# Nanobody variants against a Rummeliibacillus DUF2922 protein

The target is a DUF2922 domain-containing protein from Rummeliibacillus.

Target sequence: MAKVLQLQFKTAGGANCSLSIDTPKDNLTTAEVYQVMNTILSNNVFEIEGSPLSEIVGARYVERNVTELKA

Starting nanobody, numbered sequentially like the target: QVQLQESGGGLVQAGGSLRLSCAASGTIDSILRSGWYRQAPGKQREWVAGIDDYGKTSYADFVKGRFTISRDNAKNTVFLQMNSLKPEDTAVYYCNRIIFSYGKVDIPWGKGTQVTVSS

This is the structural model for those sequences.
Amino acid sequence: MAKVLQLQFKTAGGANCSLSIDTPKDNLTTAEVYQVMNTILSNNVFEIEGSPLSEIVGARYVERNVTELKA
Amino acid sequence: QVQLQESGGGLVQAGGSLRLSCAASGTIDSILRSGWYRQAPGKQREWVAGIDDYGKTSYADFVKGRFTISRDNAKNTVFLQMNSLKPEDTAVYYCNRIIFSYGKVDIPWGKGTQVTVSS
């Protein structure tokens, strides 16, 4: 099962935006994650429908587990 | 160091089509989002289209319905299919991508490819 780090932002227009990192780096600290998010935000190049990112909302790890049911 | 290379520009008559490509090379763990921008002479650069790591697309109003962004993850390439081209689409088209590798983020720009639409 893949573990995904979700970086959550809002755009200047108020829309929610989530960017995901599929390749888990073992145990990025909260500080390291927020440094990545600040770098993305400060570059101001990312747009959704013409609105640049304006603020950080949060970050979370998301993991999906699947258990097959035997016949 | 990730580098981007755009290609596929050229001269086309109004109503025609072009397909732009943006290939990424270098060490890449993840590509979080890719986008196309354009800049006409004497004008500010403007966003055209974007695609995220889940494949969700978005478009500027002035190109919606005519342009399609897509990607090929196996080749780290993003495309812009441009149909029903108009003279006002004439610009240098740039690719920009958000790339994550080894705990760091890189946000490179391509060198641009010229699109010229004649009436």

All structures and outcomes here come from computation, and none has been measured experimentally.

## Trial 1: S30V, L32V, Y102E

The starting binder is the first reference. Its S30 grazes target I21 and D22, L32 rests on target L19 and I21, and Y102 lies against target K25. The variant is predicted to bind about as well as the reference, which stays in place. V30 meets I21 and V32 keeps the leucine's partners, while E102 only brushes K25, suggesting that the tyrosine's contact is dispensable.

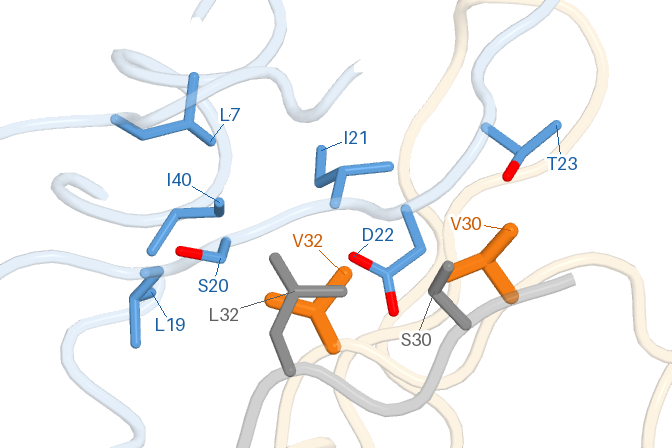
L32V and S30V near target L19, I21 and D22, with old side chains gray, new ones orange and target residues blue. Here and below, any dashes link polar atoms that lie close in one sampled model; the text goes by what most predictions agree on, which may be fewer bonds.

## Trial 2: S30F, S58D, I107W

Binder S30 lightly touches target I21 and D22, S58 skims target E49, and I107 sits against target N43 and V45. These swaps amount to a predicted downgrade and are dropped. No reliable binding arrangement emerges, so crowding by the rings or repulsion between D58 and E49 remains conjecture.

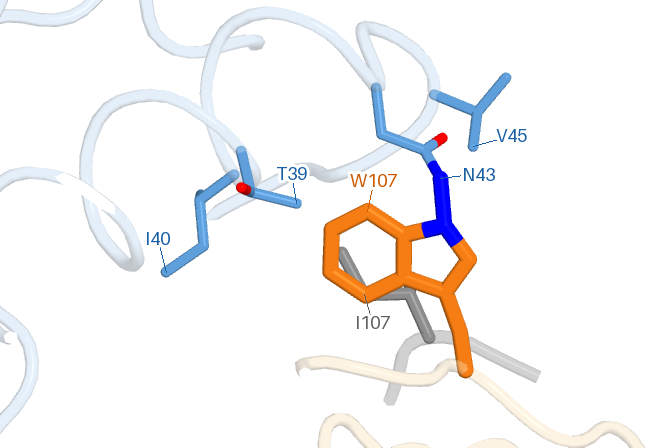
I107W with target T39, I40, N43 and V45.

## Trial 3: D29S, Y102F, I107F

Binder D29 has no lasting partner, Y102 meets target K25, and I107 meets target N43 and V45. The computed verdict is inconsequential, and the reference stands. S29 and F102 make no stable contact, while F107 extends its reach to target T39 and I40. A phenyl ring evidently fits here, without a net gain for this combination.

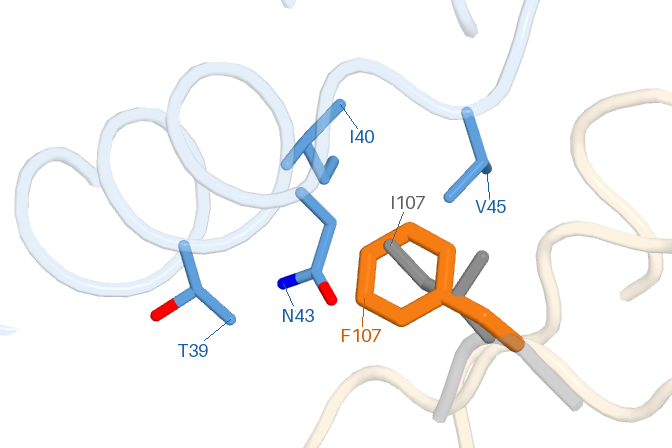
I107F beside target T39, I40, N43 and V45.

## Trial 4: S30K, F100L, G103F

Binder F100 nestles against target I21, L28 and V36, whereas S30 only brushes target I21 and D22, and G103 grazes V36. With these swaps, the binder is expected to hold the target more loosely, so none is kept. The complex cannot be modelled with confidence. Shrinking F100 may leave a hydrophobic patch underfilled, but the other swaps could equally be responsible.

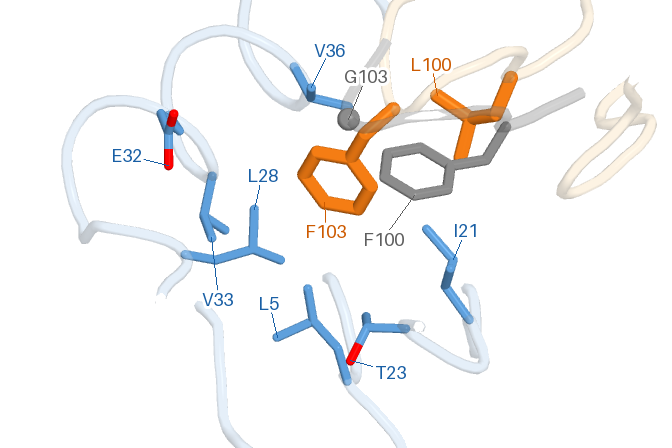
G103F and F100L near target I21, L28, E32 and V36.

## Trial 5: R33W, D53Y, K56R

Binder R33 in CDR1 lies on target L19, F46 and I48. In CDR2, D53 sits near the like-charged target D22, and K56 has no regular partner. Carrying these swaps, the modelled complex appears more stable, and the variant becomes the reference.

W33 covers the same nonpolar residues as the arginine, Y53 rests on target S20, I21 and D22, and R56 remains unengaged. Binder Y54 gains a hydrogen bond to D22, although Y37 loses its bond to the target V45 backbone. The gain plausibly reflects an aromatic ring replacing a charge on a hydrophobic surface, relief of repulsion near D22, or both.

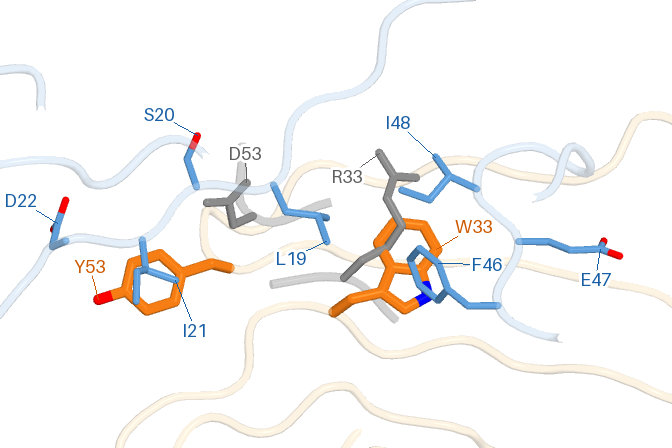
R33W and D53Y with target L19, D22, F46 and I48.

## Trial 6: Y53S, V105I, D106E

Binder Y53 contacts target S20, I21 and D22, V105 contacts the target helix at V36 and T39, and D106 has no persistent contact. Introducing these swaps keeps predicted affinity about level, and the reference is unchanged. S53 only skims S20, I105 meets target V36 and I40, and E106 stays free. Binder Y37 regains its bond to target V45 as Y54 loses its bond to D22. The ring at 53 thus seems unnecessary.

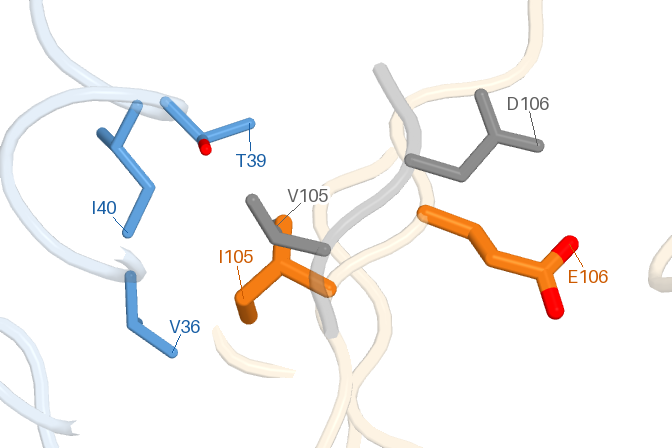
V105I and D106E near target V36, T39 and I40.

## Trial 7: Y53S, N96Y, V105I

Binder Y53 lies along target S20 to D22, and V105 on target V36 and T39. N96, at the base of CDR3, has no stable partner in the reference. This variant is a worse predicted binder and is set aside. Its position on the target is uncertain, so contacts offer no explanation. It differs from the previous variant only in having Y96 and retaining D106.

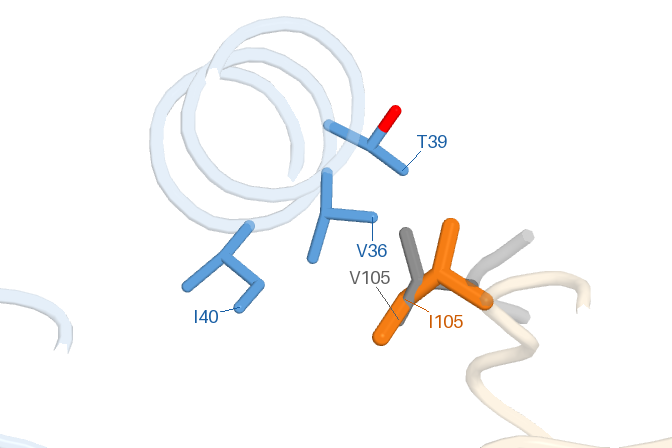
V105I alongside target V36, T39 and I40.

## Trial 8: N96Y, S101R, V105I

Neither N96 nor S101 of the binder consistently touches the target, while V105 rests on target V36 and T39. The set is a computed downgrade and is not retained. Again, no dependable pose is found. Both this variant and the previous one pair Y96 with I105, but neither isolates a cause.

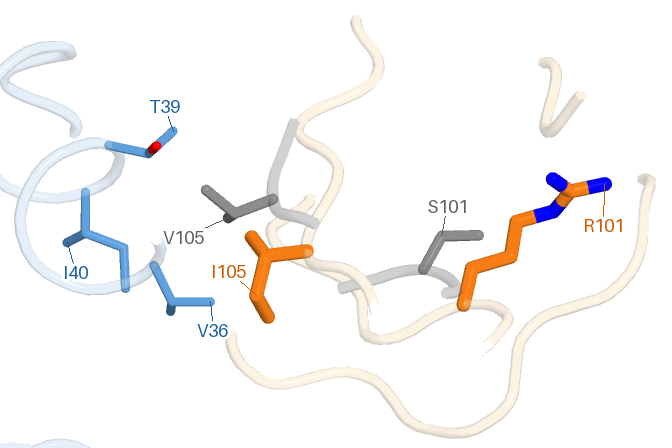
V105I and S101R near target V36, T39 and I40.

## Trial 9: Y53S, N96Y, Y102D

Binder Y53 rests on target S20 to D22, while N96 and Y102 lack lasting contacts in the reference. The predicted verdict is strongly beneficial, and this variant becomes the reference.

Y96 presses against target V45 and hydrogen-bonds to its backbone. Binder Y37 does likewise, and framework W47 now meets target F46. S53 only grazes S20, and D102 has no stable partner. Tyrosine probably suits this target loop because its ring covers a nonpolar side chain while its hydroxyl can reach the backbone. Context matters, however: trial 7 shares S53 and Y96 and differs only at 102 and 105.

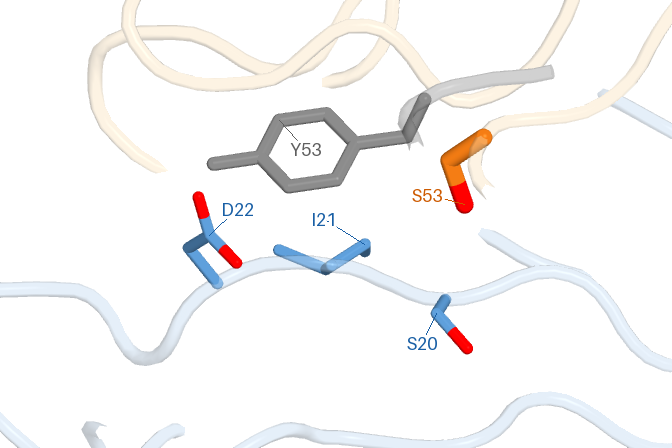
Y53S beside target S20, I21 and D22.

## Trial 10: S30D, D52Y, F100V

Binder S30 now touches target I21 and hydrogen-bonds to the D22 backbone. D52 skims target S18 and L19, and F100 covers target I21, L28 and V36. Once these swaps are made, the binder is expected to bind more loosely, and they are discarded.

D30 adds hydrogen bonds to target T23 but brings negative charge close to D22. Y52 reaches target C17, L19 and I48, while V100 retains only I21. Binder R56 and S58 lose their bonds to the backbone of target S18 and E47, respectively. These losses and the repulsion may outweigh the new contacts.

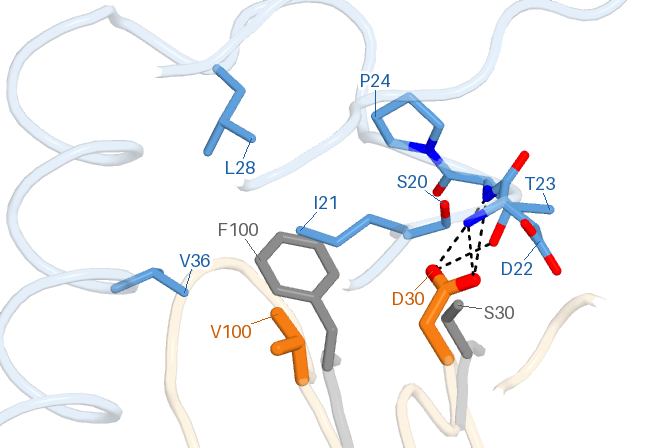
S30D and F100V with target I21, D22, T23, L28 and V36.

## Trial 11: S30N, S58V, Y96Q

Binder S30, S58 and Y96 hydrogen-bond to the backbone of target D22, E47 and V45, respectively. Carrying these swaps, the complex appears less stable in the model, so the reference stays. N30 preserves the serine's contacts. V58, lacking a hydroxyl, only brushes target E47 and E49, and Q96 touches V45 without bonding to it. The missing backbone bonds are a likely cost.

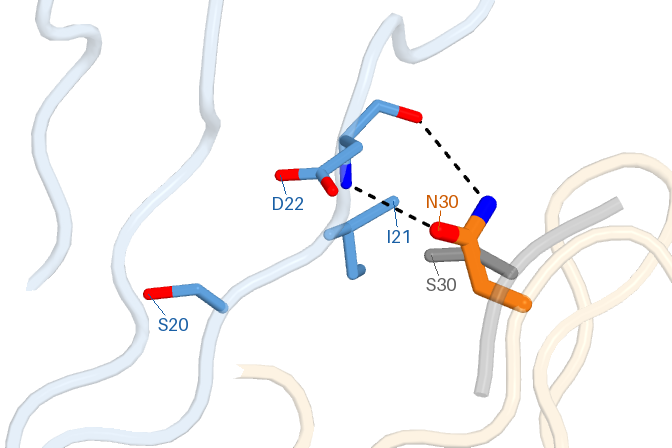
S30N next to target S20, I21 and D22.

## Trial 12: I31H, D52W, S53T

Binder I31 has no regular partner, D52 grazes target S18 and L19, and S53 grazes target S20. Introducing these swaps sharply lowers predicted affinity, and none is carried forward. No trustworthy pose is obtained. Tryptophan may be too bulky beside this target strand, consistent with the Y52 variant, though neither ring is tested alone.

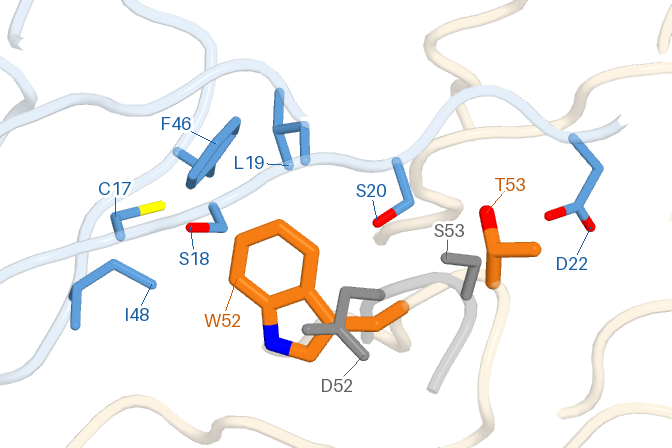
D52W and S53T near target S18, L19 and S20.

## Trial 13: S30G, G103K, I107V

Binder S30 engages target I21 and the D22 backbone, G103 skims target L28 and V36, and I107 rests on target N43. The variant is a far worse predicted binder and is not kept. K103 reaches L28 and forms a salt bridge with target E32, but G30 loses its contacts and V107 only brushes N43 and V45. An exposed salt bridge may be poor compensation, and replacing glycine could also strain CDR3.

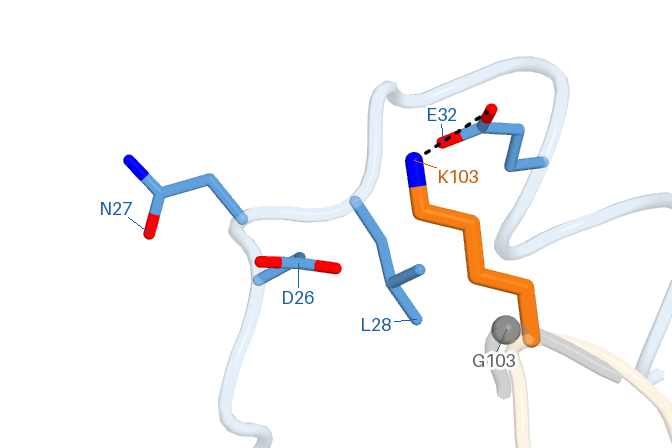
G103K with target D26, N27, L28 and E32.

## Trial 14: D52S, S101R, V105I

Binder D52 lightly touches target S18 and L19, S101 has no stable partner, and V105 lies on target V36, T39 and I40. Together the swaps are a predicted upgrade, and the variant becomes the reference.

I105 keeps the valine's partners, while S52 and R101 make no lasting contact. Binder R56 shifts its backbone bond from target S18 to N16. The contacts do not clearly explain the gain, though isoleucine may fit the helix more snugly and the added net positive charge may suit an acidic target. Y96, R101 and I105, unfavorable together in trial 8, are compatible in this background.

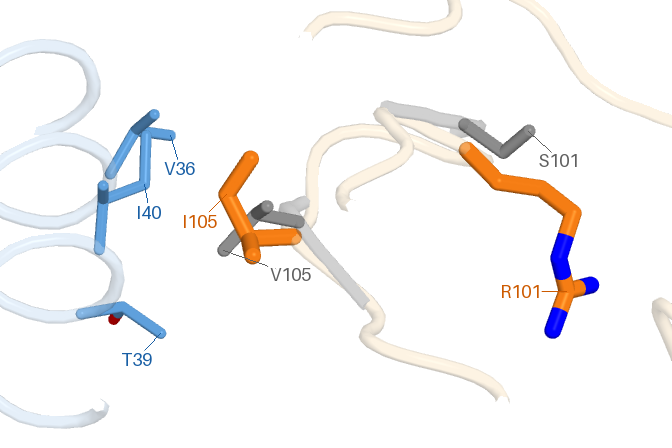
V105I and S101R beside target V36, T39 and I40.

## Trial 15: Y96N, F100L, I105V

Binder Y96 contacts target V45 and bonds to its backbone, F100 meets target I21 and L28, and I105 meets target V36, T39 and I40. The computed verdict is strongly detrimental, and the reference stands. N96 only grazes V45, L100 trades L28 for V36, and V105 keeps the same partners. Losing the tyrosine's hold is a plausible cause, although all three side chains shrink.

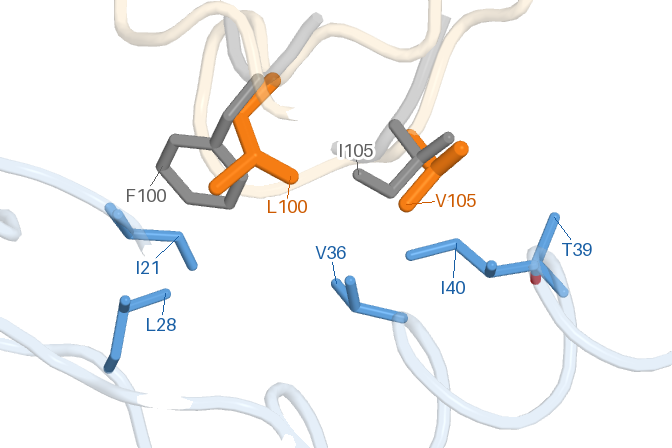
I105V and F100L with target I21, L28, V36, T39 and I40.

## Trial 16: S58T, Y96A, I98L

Binder S58 and Y96 bond to the backbone of target E47 and V45, while I98 sits against target I40, V45 and F46. With these swaps, the binder is expected to bind far more loosely, so they are dropped. T58 touches target E49 but loses the bond, A96 disengages, and L98 keeps only I40 and F46. A weakened hold on this target loop probably accounts for the decline.

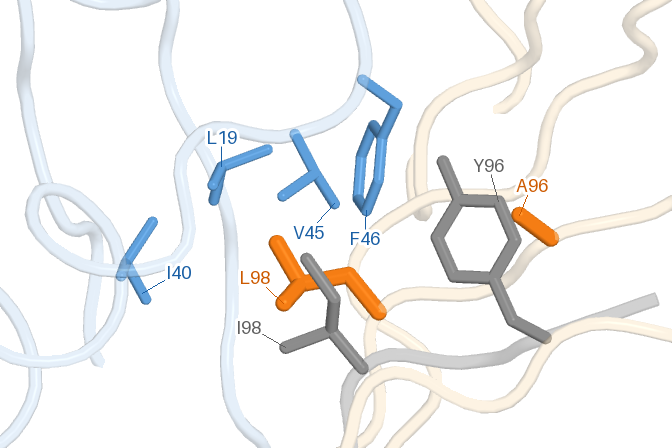
I98L and Y96A near target L19, I40, V45 and F46.

## Trial 17: W33R, R56K, Y96N

Binder W33 covers target F46 and I48, while R56 and Y96 bond to the backbone of target N16 and V45. Carrying these reversions, the modelled complex appears much less stable, and the reference is retained. R33 lies on target L19, F46 and I48, K56 forms a salt bridge with target E49, and N96 only skims F46. Binder S58 loses its bond to target E47. The new ion pair apparently cannot replace the aromatic contacts and backbone bonds.

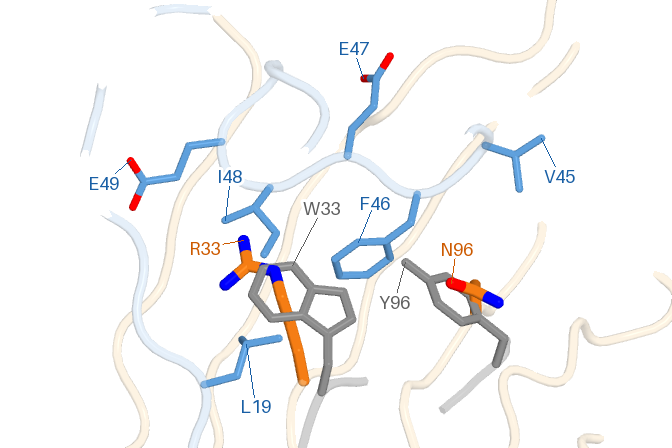
W33R and Y96N with target L19, V45, F46 and I48.

## Final design and target preferences

The best design is the trial 14 variant, carrying R33W, D52S, D53S, K56R, N96Y, S101R, Y102D and V105I. It has a confidently modelled interface and is predicted to bind far better than the start.

Final sequence: QVQLQESGGGLVQAGGSLRLSCAASGTIDSILWSGWYRQAPGKQREWVAGISSYGRTSYADFVKGRFTISRDNAKNTVFLQMNSLKPEDTAVYYCYRIIFRDGKIDIPWGKGTQVTVSS

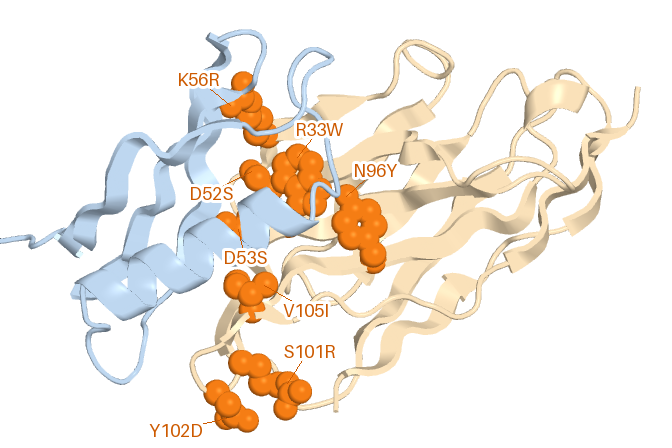
The final complex, with the target pale blue, the binder pale orange and side chains that differ from the start as orange spheres.

The predictions favor aromatic and branched nonpolar side chains around the target's V45 to I48 loop: binder W33, Y37, W47, Y96 and I98. Tyrosine at 96 combines packing with a backbone bond, and every variant that removes it fares worse, although adding it helps only in some combinations. Binder F100 covers target I21 and L28, while I105 and I107 line the helix from V36 to N43. At the edges, S30, R56 and S58 supply hydrogen bonds to the target backbone, and small serines suffice at 52 and 53.

The predictions disfavor acidic residues near target D22, bulky rings at binder 52, smaller side chains at 100, replacement of S58 or G103, and salt bridges gained at the expense of packing or backbone bonds. Because every trial combines swaps, each single-position preference remains an inference.